The target is a GIY-YIG domain-containing protein.

Target sequence: MNSKDLKIYGFKVWTPLDEQMIRSLPPEHGVYVMRLNRVFGRLKGESDILYVGSTDDLRQRIVNNYWRGRGGRTTKRIHNYLFKRNYLSQVEVSWVVCQSPKNLEAKILERYENEHHELPPWNRQK

Starting binder sequence: QRRRRFSAEDLEFYLMELEFLLEELRENAHGGDDGDDKKDDNDDEDVRQLRRRFRRLLAAFLAAQ

Predicted structure:
């Protein structure tokens, strides 16, 4: 499963994580995906998808948690990857507004896990 | 020159996952949260996660050879 397979869910525009992208985020329920600028190996196949998440507020989650590094364990982990491991310039984000973001997130992650036999590398593995 | 399926960066993703799991295990072992965790369920899940992540790291290393 690659980022282009996510077009059917509405993930059509991929933007670098920078100040311009941050200002465009709506304060809406939604799902967001982080991708690397290249494919990498999985236990089965390959993918460019780093992380899939859902939120009640896309702007608050991405700006406050990932850009500024506030939030729980997972958001601090990803913030550190972006800023301390130098992934910021190699990552793009796409998002969709939707009413049931947890359901859409779960559907994408189930399909990813069925194909690759693991979740994306920055998601918490089961 | 060796041809690899995984790059060093690909292996780094599995190392980063292992580091995160070890930090969670350290935090759970200290009981710094509310202390209401079920020991039996947490222990089995922690061991399964450690085994899976180690198997992933090993598989990635072998694929890089």
């Amino acid at each position: 499963m690659n980022s282009k397979d996510l077009k059917i869910y509405g993930f059509k525009v991929w933007t670098p994580l920078d100040e311009q992208m941050i200002r465009s985020l709506p304060p809406e329920h939604g799902v967001y995906v982080m991708r690397l600028n290249r494919v990498f190996g999985r236990l089965k196949g390959e993918s460019d998808i780093l992380y899939v998440g859902s939120t009640d507020d896309l702007r608050q989650r991405i700006v406050n948690n990932y850009w500024r590094g506030r939030g729980g364990r997972t958001t601090k982990r990803i913030h550190n990857y972006l800023f301390k491991r130098n992934y910021l310039s190699q990552v793009e984000v796409s998002w969709v507004v939707c009413q049931s973001p947890k359901n859409l997130e779960a559907k994408i992650l189930e399909r990813y896990e069925n194909e690759h036999h693991e979740l994306p590398p920055w998601n918490r593995q089961k | 020159q060796r041809r690899r399926r995984f790059s060093a960066e690909d292996l780094e993703f599995y190392l980063m996952e292992l580091e995160f799991l070890l930090e969670e295990l350290r935090e759970n072992a200290h009981g710094g949260d509310d202390g209401d965790d079920k020991k039996d369920d947490n222990d089995d899940e922690d061991v399964r996660q450690l085994r899976r992540r180690f198997r992933r790291l090993l598989a990635a290393f072998l694929a890089a050879q």

All structures here were modeled, so every effect on binding is a prediction, not a measurement.

## Step 1: F6->M + E27->K

Predicted affinity held about level with F6->M + E27->K. The binder's loop residue F6 had only grazed target G41 and R42, and methionine made no lasting contact. In the binder's first helix, K27 replaced a salt bridge to target R73 with a close approach of like charges. That bridge apparently mattered little. The starting design remained the current lead.

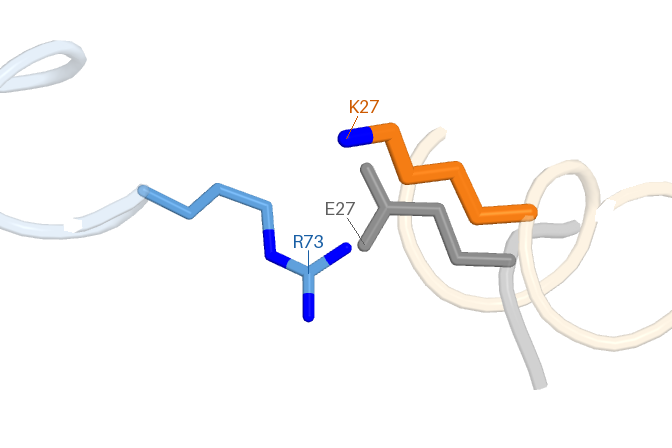
E27->K beside target R73, with the old side chain gray, the new one orange and target residues blue. Dashes in these pictures mark polar contacts in a single prediction; only those that persist from model to model count as bonds in the text.

## Step 2: N42->K + L50->A

The pair N42->K + L50->A increased predicted affinity. Both positions lie in the binder's second helix, and neither touched the target steadily before or after. Elsewhere, binder R52 lost its hydrogen bond to the backbone of target K126, and binder R56 lost its packing and salt bridge with target E118. These contacts do not explain the gain. Both edits were carried into the new current lead.

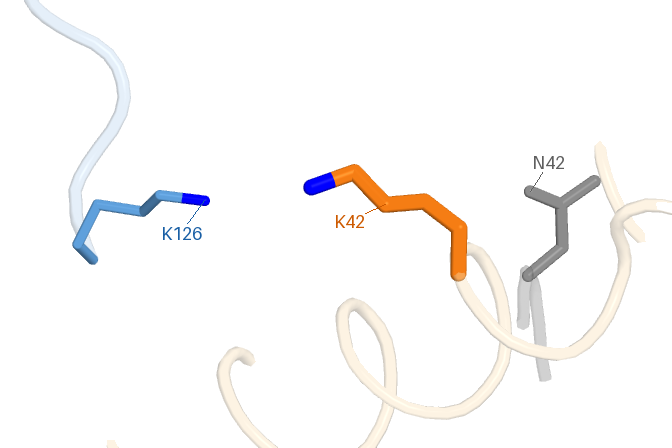
N42->K and target K126, with the old binder laid onto the new pose.

## Step 3: D10->E + Y14->F

With D10->E + Y14->F, predicted affinity decreased sharply, and the complex could not be modeled reliably. In the first helix, binder D10 had rested on target G41 and hydrogen-bonded to its backbone. Binder Y14 had packed against target R42 and E118, with hydrogen bonds to E118 and the L43 backbone. Phenylalanine lacks tyrosine's hydroxyl and glutamate is longer than aspartate, so either edit could have disrupted this polar network. Neither was kept.

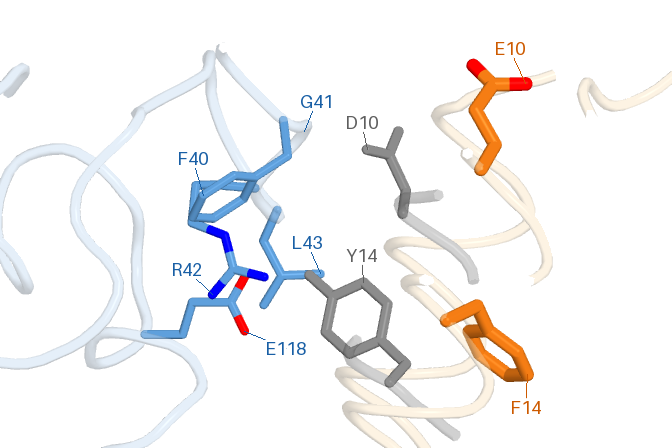
D10->E + Y14->F near target F40, G41, R42, L43 and E118.

## Step 4: F20->E + R53->L

F20->E + R53->L led to a decrease in predicted affinity. The ring of binder F20 had lain against the target's helical residues R73 and R77, whereas glutamate packed only on R77 and formed no salt bridge. On the binder's second helix, leucine gave up R53's salt bridge to target E118 and its packing on Q125. Either loss could account for the result, and the current lead stood.

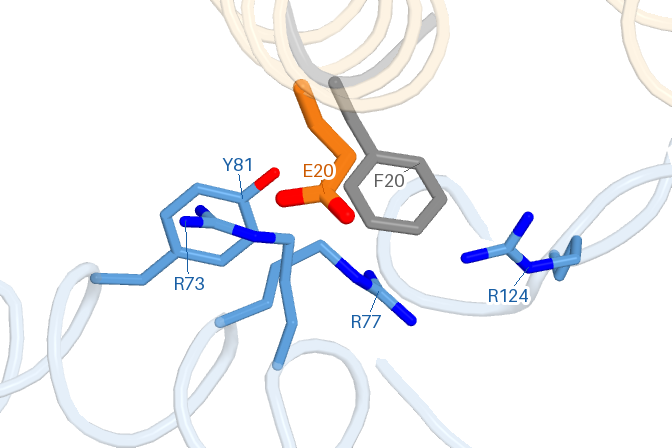
F20->E among target R73, R77, Y81 and R124.

## Step 5: D46->E + A60->R

Predicted affinity decreased after D46->E + A60->R, both in the second helix. Binder D46 had formed a salt bridge with target R124, which glutamate did not maintain despite its identical charge. Binder R60 packed on target L43, which alanine had barely reached. Salt bridges from binder E12 to target R85 and from binder E24 to target R73 also disappeared. The losses may have outweighed the added packing, and the pair was dropped.

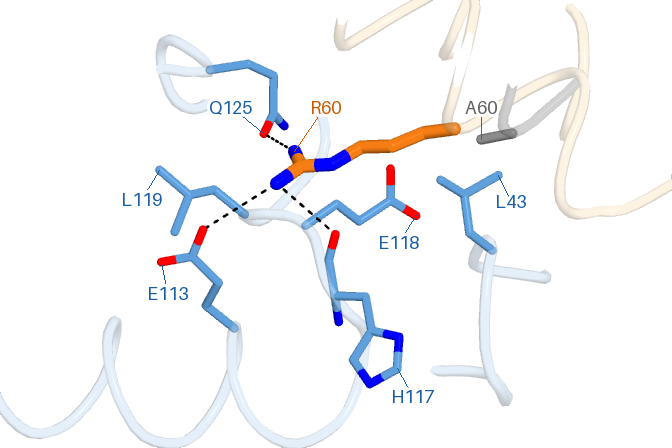
A60->R near target L43, H117 and E118, with the old binder laid onto the new pose.

## Step 6: F13->V

The single edit F13->V caused a large decrease in predicted affinity and left no dependable binding pose. From the first helix, binder F13 had reached into a hydrophobic pocket of target L36, F40, L50, Y87, P121 and W122. Valine is also hydrophobic, but is probably too short to fill that space. With no other edit involved, this step identified F13 as an anchor, and it stayed.

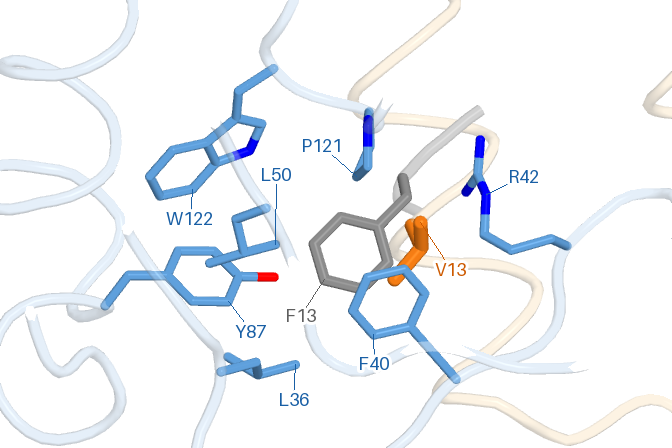
F13->V amid target L36, F40, L50, Y87, P121 and W122.

## Step 7: E9->K + F13->P

E9->K + F13->P decreased predicted affinity steeply. No trustworthy pose emerged, so the explanation rests on the earlier contacts. Binder E9 had packed and formed a salt bridge with target R38, which lysine would tend to repel. Proline removed the anchoring ring at binder position 13 and could also have bent the helix. Both edits were discarded.

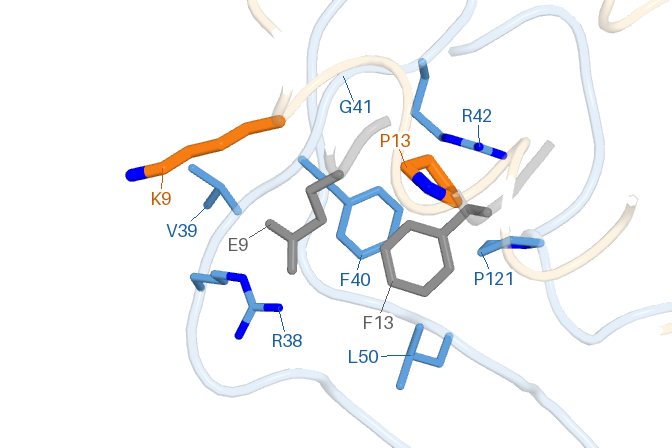
E9->K + F13->P near target R38, F40, L50 and P121.

## Step 8: R4->W + D10->H

For R4->W + D10->H, the predicted decrease in affinity was large, and the binder's placement became uncertain. R4, in the binder's opening loop, had hydrogen-bonded to the backbone of target R42 and L43, next to where binder D10 held target G41. Bulky rings may fit poorly along this exposed stretch of backbone, although the two effects could not be separated. The current lead was unchanged.

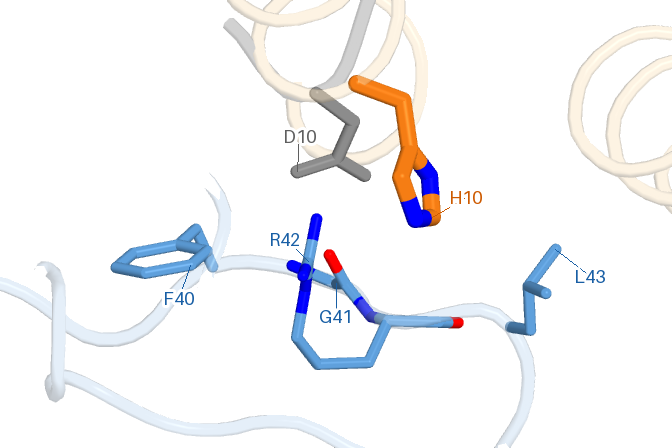
D10->H beside target F40, G41, R42 and L43.

## Step 9: E9->D + F13->L

Combining E9->D + F13->L decreased predicted affinity. Binder D9 preserved both the packing and the salt bridge with target R38. Binder L13, however, reached only target F40 and P121, leaving L36, L50, Y87 and W122 untouched. An underfilled pocket is the likelier cause, consistent with the valine result. New contacts, including a hydrogen bond from binder E12 to target Y87, did not make up the difference, and neither edit was retained.

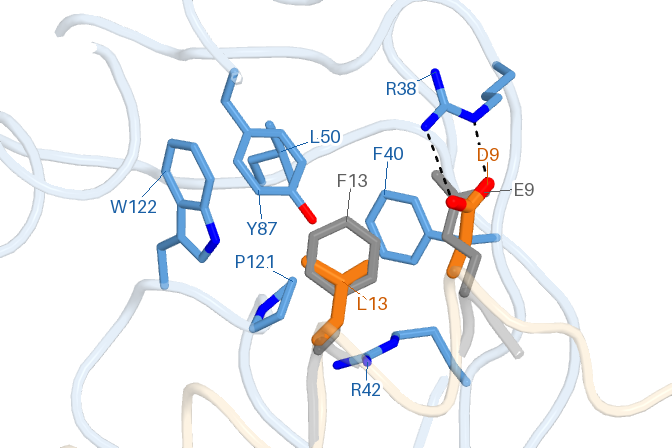
E9->D + F13->L with target R38, F40, L50, Y87, P121 and W122.

## Step 10: Y14->W + R53->L

A large decrease in predicted affinity followed Y14->W + R53->L, and modeling gave no convincing complex. Binder Y14 and R53 had engaged target E118 from different helices, through a hydrogen bond and a salt bridge respectively. Tryptophan is larger than tyrosine and lacks its hydroxyl, while leucine has no charge. The pair may therefore have removed both holds on E118, and it was set aside.

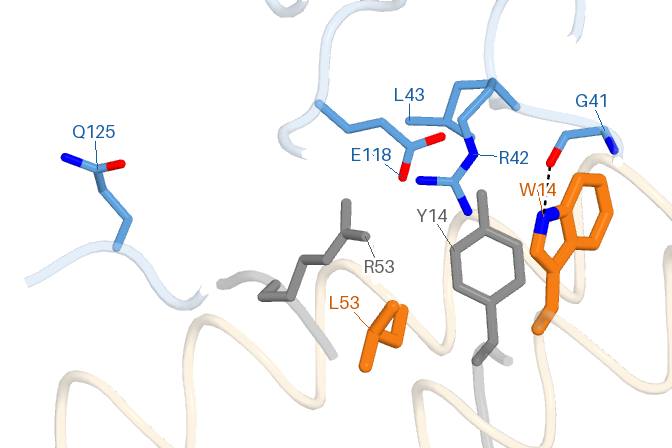
Y14->W + R53->L around target G41, R42, L43, E118 and Q125.

## Step 11: R56->Q

On its own, R56->Q increased predicted affinity. In the second helix, binder R56 had packed on target L43 and H117 and hydrogen-bonded to the H117 backbone. Glutamine kept the L43 contact and the hydrogen bond. Farther away, binder M16 gained a backbone hydrogen bond to target Y81, and binder E27 packed on target R73. The shorter, neutral side chain may have let the binder settle better on this arginine-rich surface. This design became the current lead.

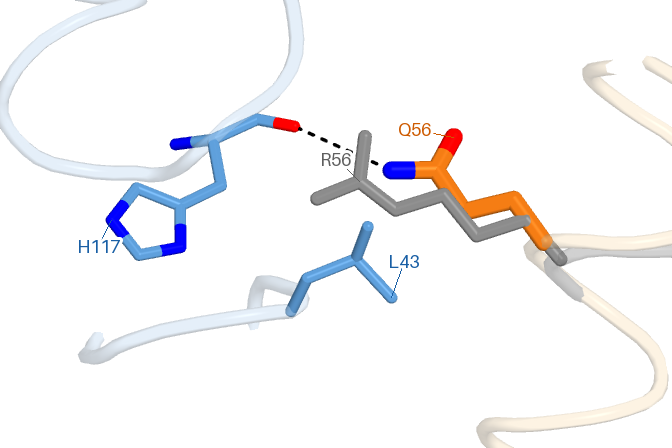
R56->Q next to target L43 and H117.

## Step 12: F20->W + D46->N

F20->W + D46->N left predicted affinity essentially unchanged. Binder F20 had been packing on target R77, and the larger tryptophan reached R73 as well. Meanwhile, binder N46 traded the salt bridge with target R124 for a hydrogen bond. A gain and a loss may have canceled, or both may have been minor. The current lead kept F20 and D46.

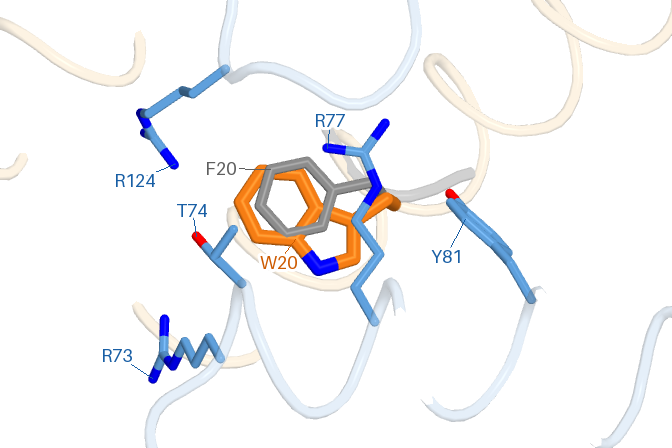
F20->W facing target R73, T74, R77, Y81 and R124.

## Step 13: F20->K + R53->Q

Predicted affinity decreased greatly with F20->K + R53->Q. Binder K20 still packed on target R77 and added hydrogen bonds to the backbone of P121 and N123, but binder Q53 let go of target E118 and Q125. The pose shifted, bringing binder E17 close to the like-charged target E118 and breaking binder E12's salt bridge to target R85. The new hydrogen bonds seemingly came at the expense of the wider fit. Neither edit survived.

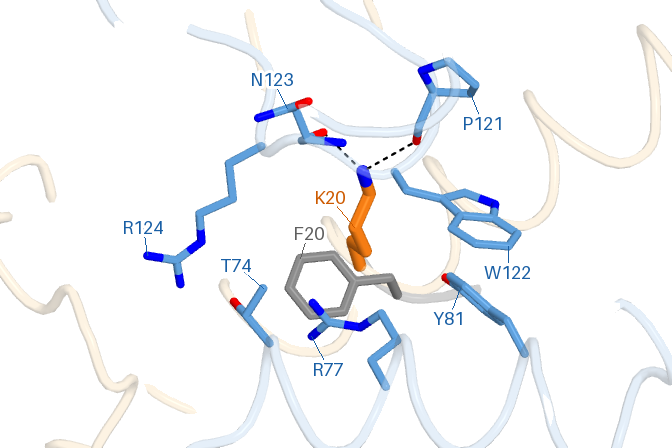
F20->K near target R77, P121, N123 and R124.

## Step 14: F20->W + A60->I

Introducing F20->W + A60->I brought an increase in predicted affinity. Binder W20 packed on target T74 as well as R77. Binder I60 and F6 both now packed on target L43, while binder Q56 lost its contacts with L43 and H117. Binder Q49 gained a hydrogen bond to target R124. Broader nonpolar contact plausibly helped, though neither edit was tested alone. Both entered the current lead.

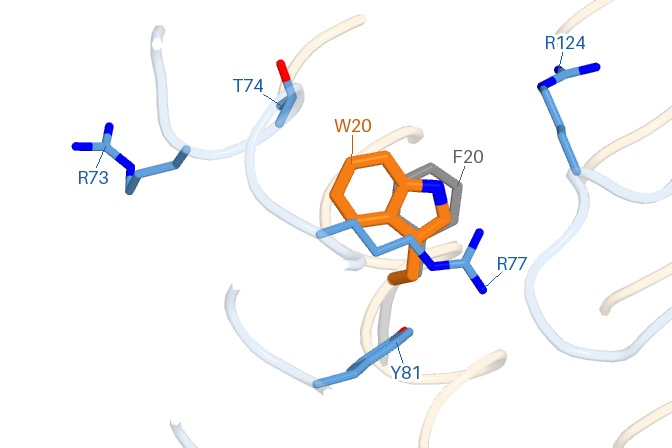
F20->W alongside target R73, T74, R77, Y81 and R124.

## Step 15: N28->L

N28->L made no appreciable difference to predicted affinity. At this position in the binder's first helix, neither asparagine nor leucine stayed in contact with the target. The added hydrophobic surface presumably had no partner to pack against, and the edit was not adopted.

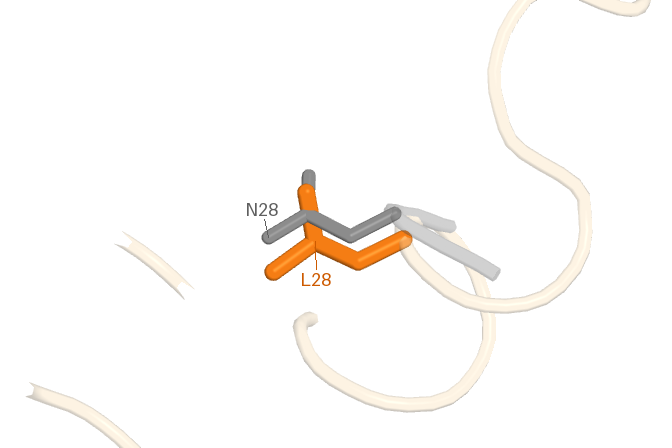
N28->L, with no target residue close enough to be drawn.

## Step 16: E23->D + D46->N

With E23->D + D46->N, predicted affinity stayed about the same. Binder E23 had no stable target contact, and aspartate merely brushed target R73. Binder N46 replaced the salt bridge to target R124 with packing and a backbone hydrogen bond, while binder W20 lost touch with target T74. As in step 12, a neutral residue that still engaged R124 seemed adequate. The current lead carried on unchanged.

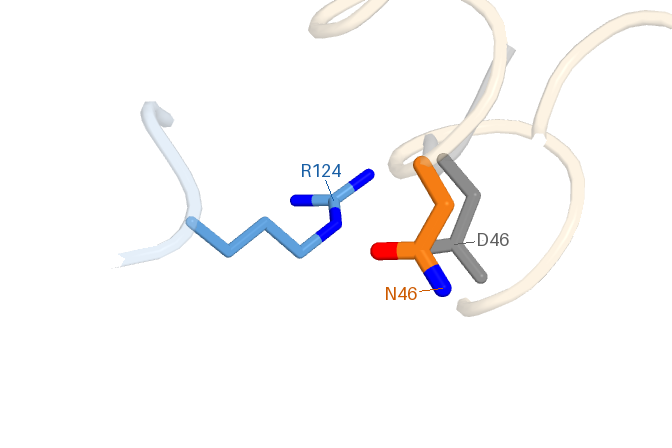
D46->N beside target R124.

## Step 17: L21->A + H30->A

The edits L21->A + H30->A decreased predicted affinity. Neither first-helix position contacted the target steadily, before or after. Even so, binder D46 lost its salt bridge and binder Q49 its hydrogen bond to target R124, on which binder W20 now packed. The trimmed side chains may have helped position the binder's helices, though the contacts cannot confirm this. Both original residues stayed.

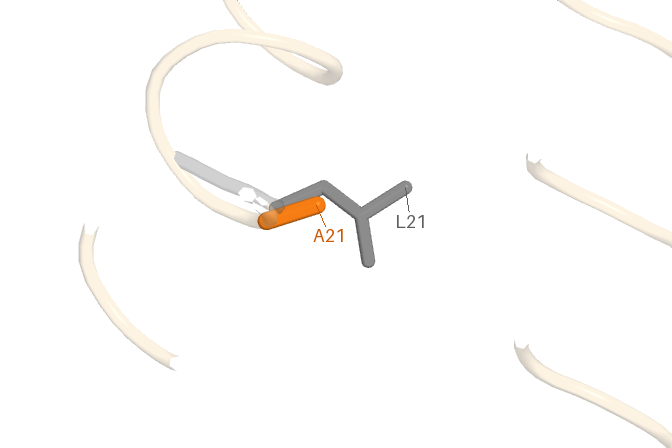
L21->A, with no target residue near enough to be shown.

## Step 18: E17->K + E23->D

E17->K + E23->D produced a large decrease in predicted affinity. Binder E17 had only skimmed target R77 and Q125, whereas lysine packed on target P121 and hydrogen-bonded to the backbone of P120 and N123. Binder D23 made no steady contact. Packing was lost between binder F13 and target W122, binder E9 and target R38, and binder F6 and target L43. Since E23->D was tolerated in step 16, K17 is the likelier cause, perhaps by unseating the first helix. The pair was dropped.

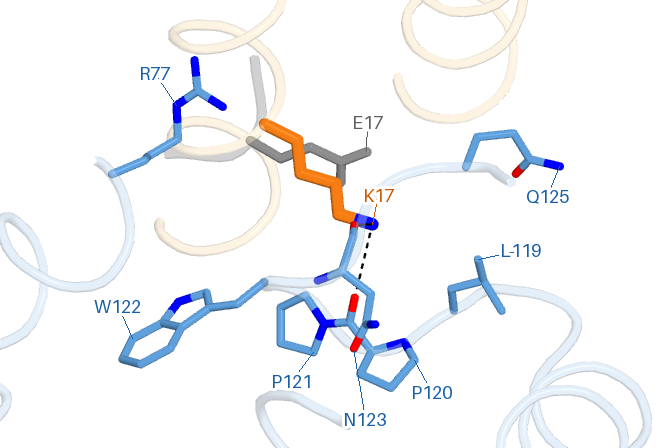
E17->K near target R77, P120, P121, N123 and Q125.

## The resulting design and what the target favors

The best design overall came from step 14 and carried F20->W + N42->K + L50->A + R56->Q + A60->I. Its interface was modeled with confidence, and its predicted affinity was far above that of the start.

Final binder sequence: QRRRRFSAEDLEFYLMELEWLLEELRENAHGGDDGDDKKDDKDDEDVRQARRRFRQLLAIFLAAQ

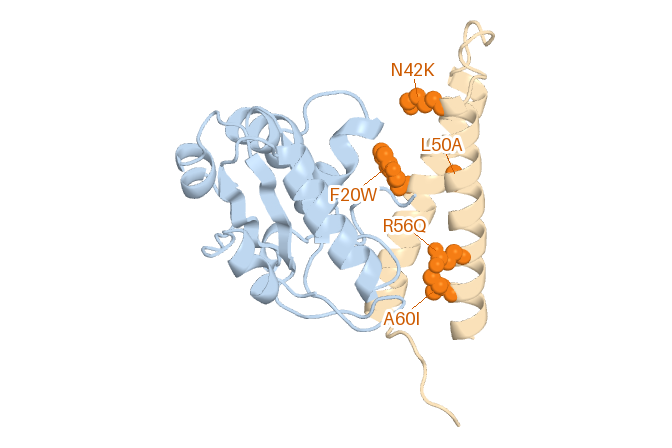
The whole final complex, with the target pale blue, the binder pale orange and side chains that differ from the start as orange spheres.

The predictions favor an interface built around binder F13, whose ring fills the pocket of target L36, F40, L50, Y87, P121 and W122. Beside it, they favor keeping binder D10 and Y14 to hydrogen-bond with the backbone of target G41 and L43, with Y14 and R53 also holding target E118. Evidence for these polar residues came from paired edits, so their individual importance is less certain.

Around that core, the modeled designs did best with an aromatic residue at binder position 20 against target R77, glutamine at 56, and isoleucine at 60 against target L43, with binder M16 resting on target Y81, Y87 and W122. Acidic binder residues complement the target's arginines: E9 with R38, E12 and E19 with R85, and E24 and D46 with R124. Asparagine also appeared acceptable at 46.

The predictions argue against shrinking F13, replacing D10, Y14 or R53, or placing lysine at 17 or a charge at 20. They also suggest caution in stripping side chains such as binder L21 and H30, since positions away from the target can still change how the binder sits.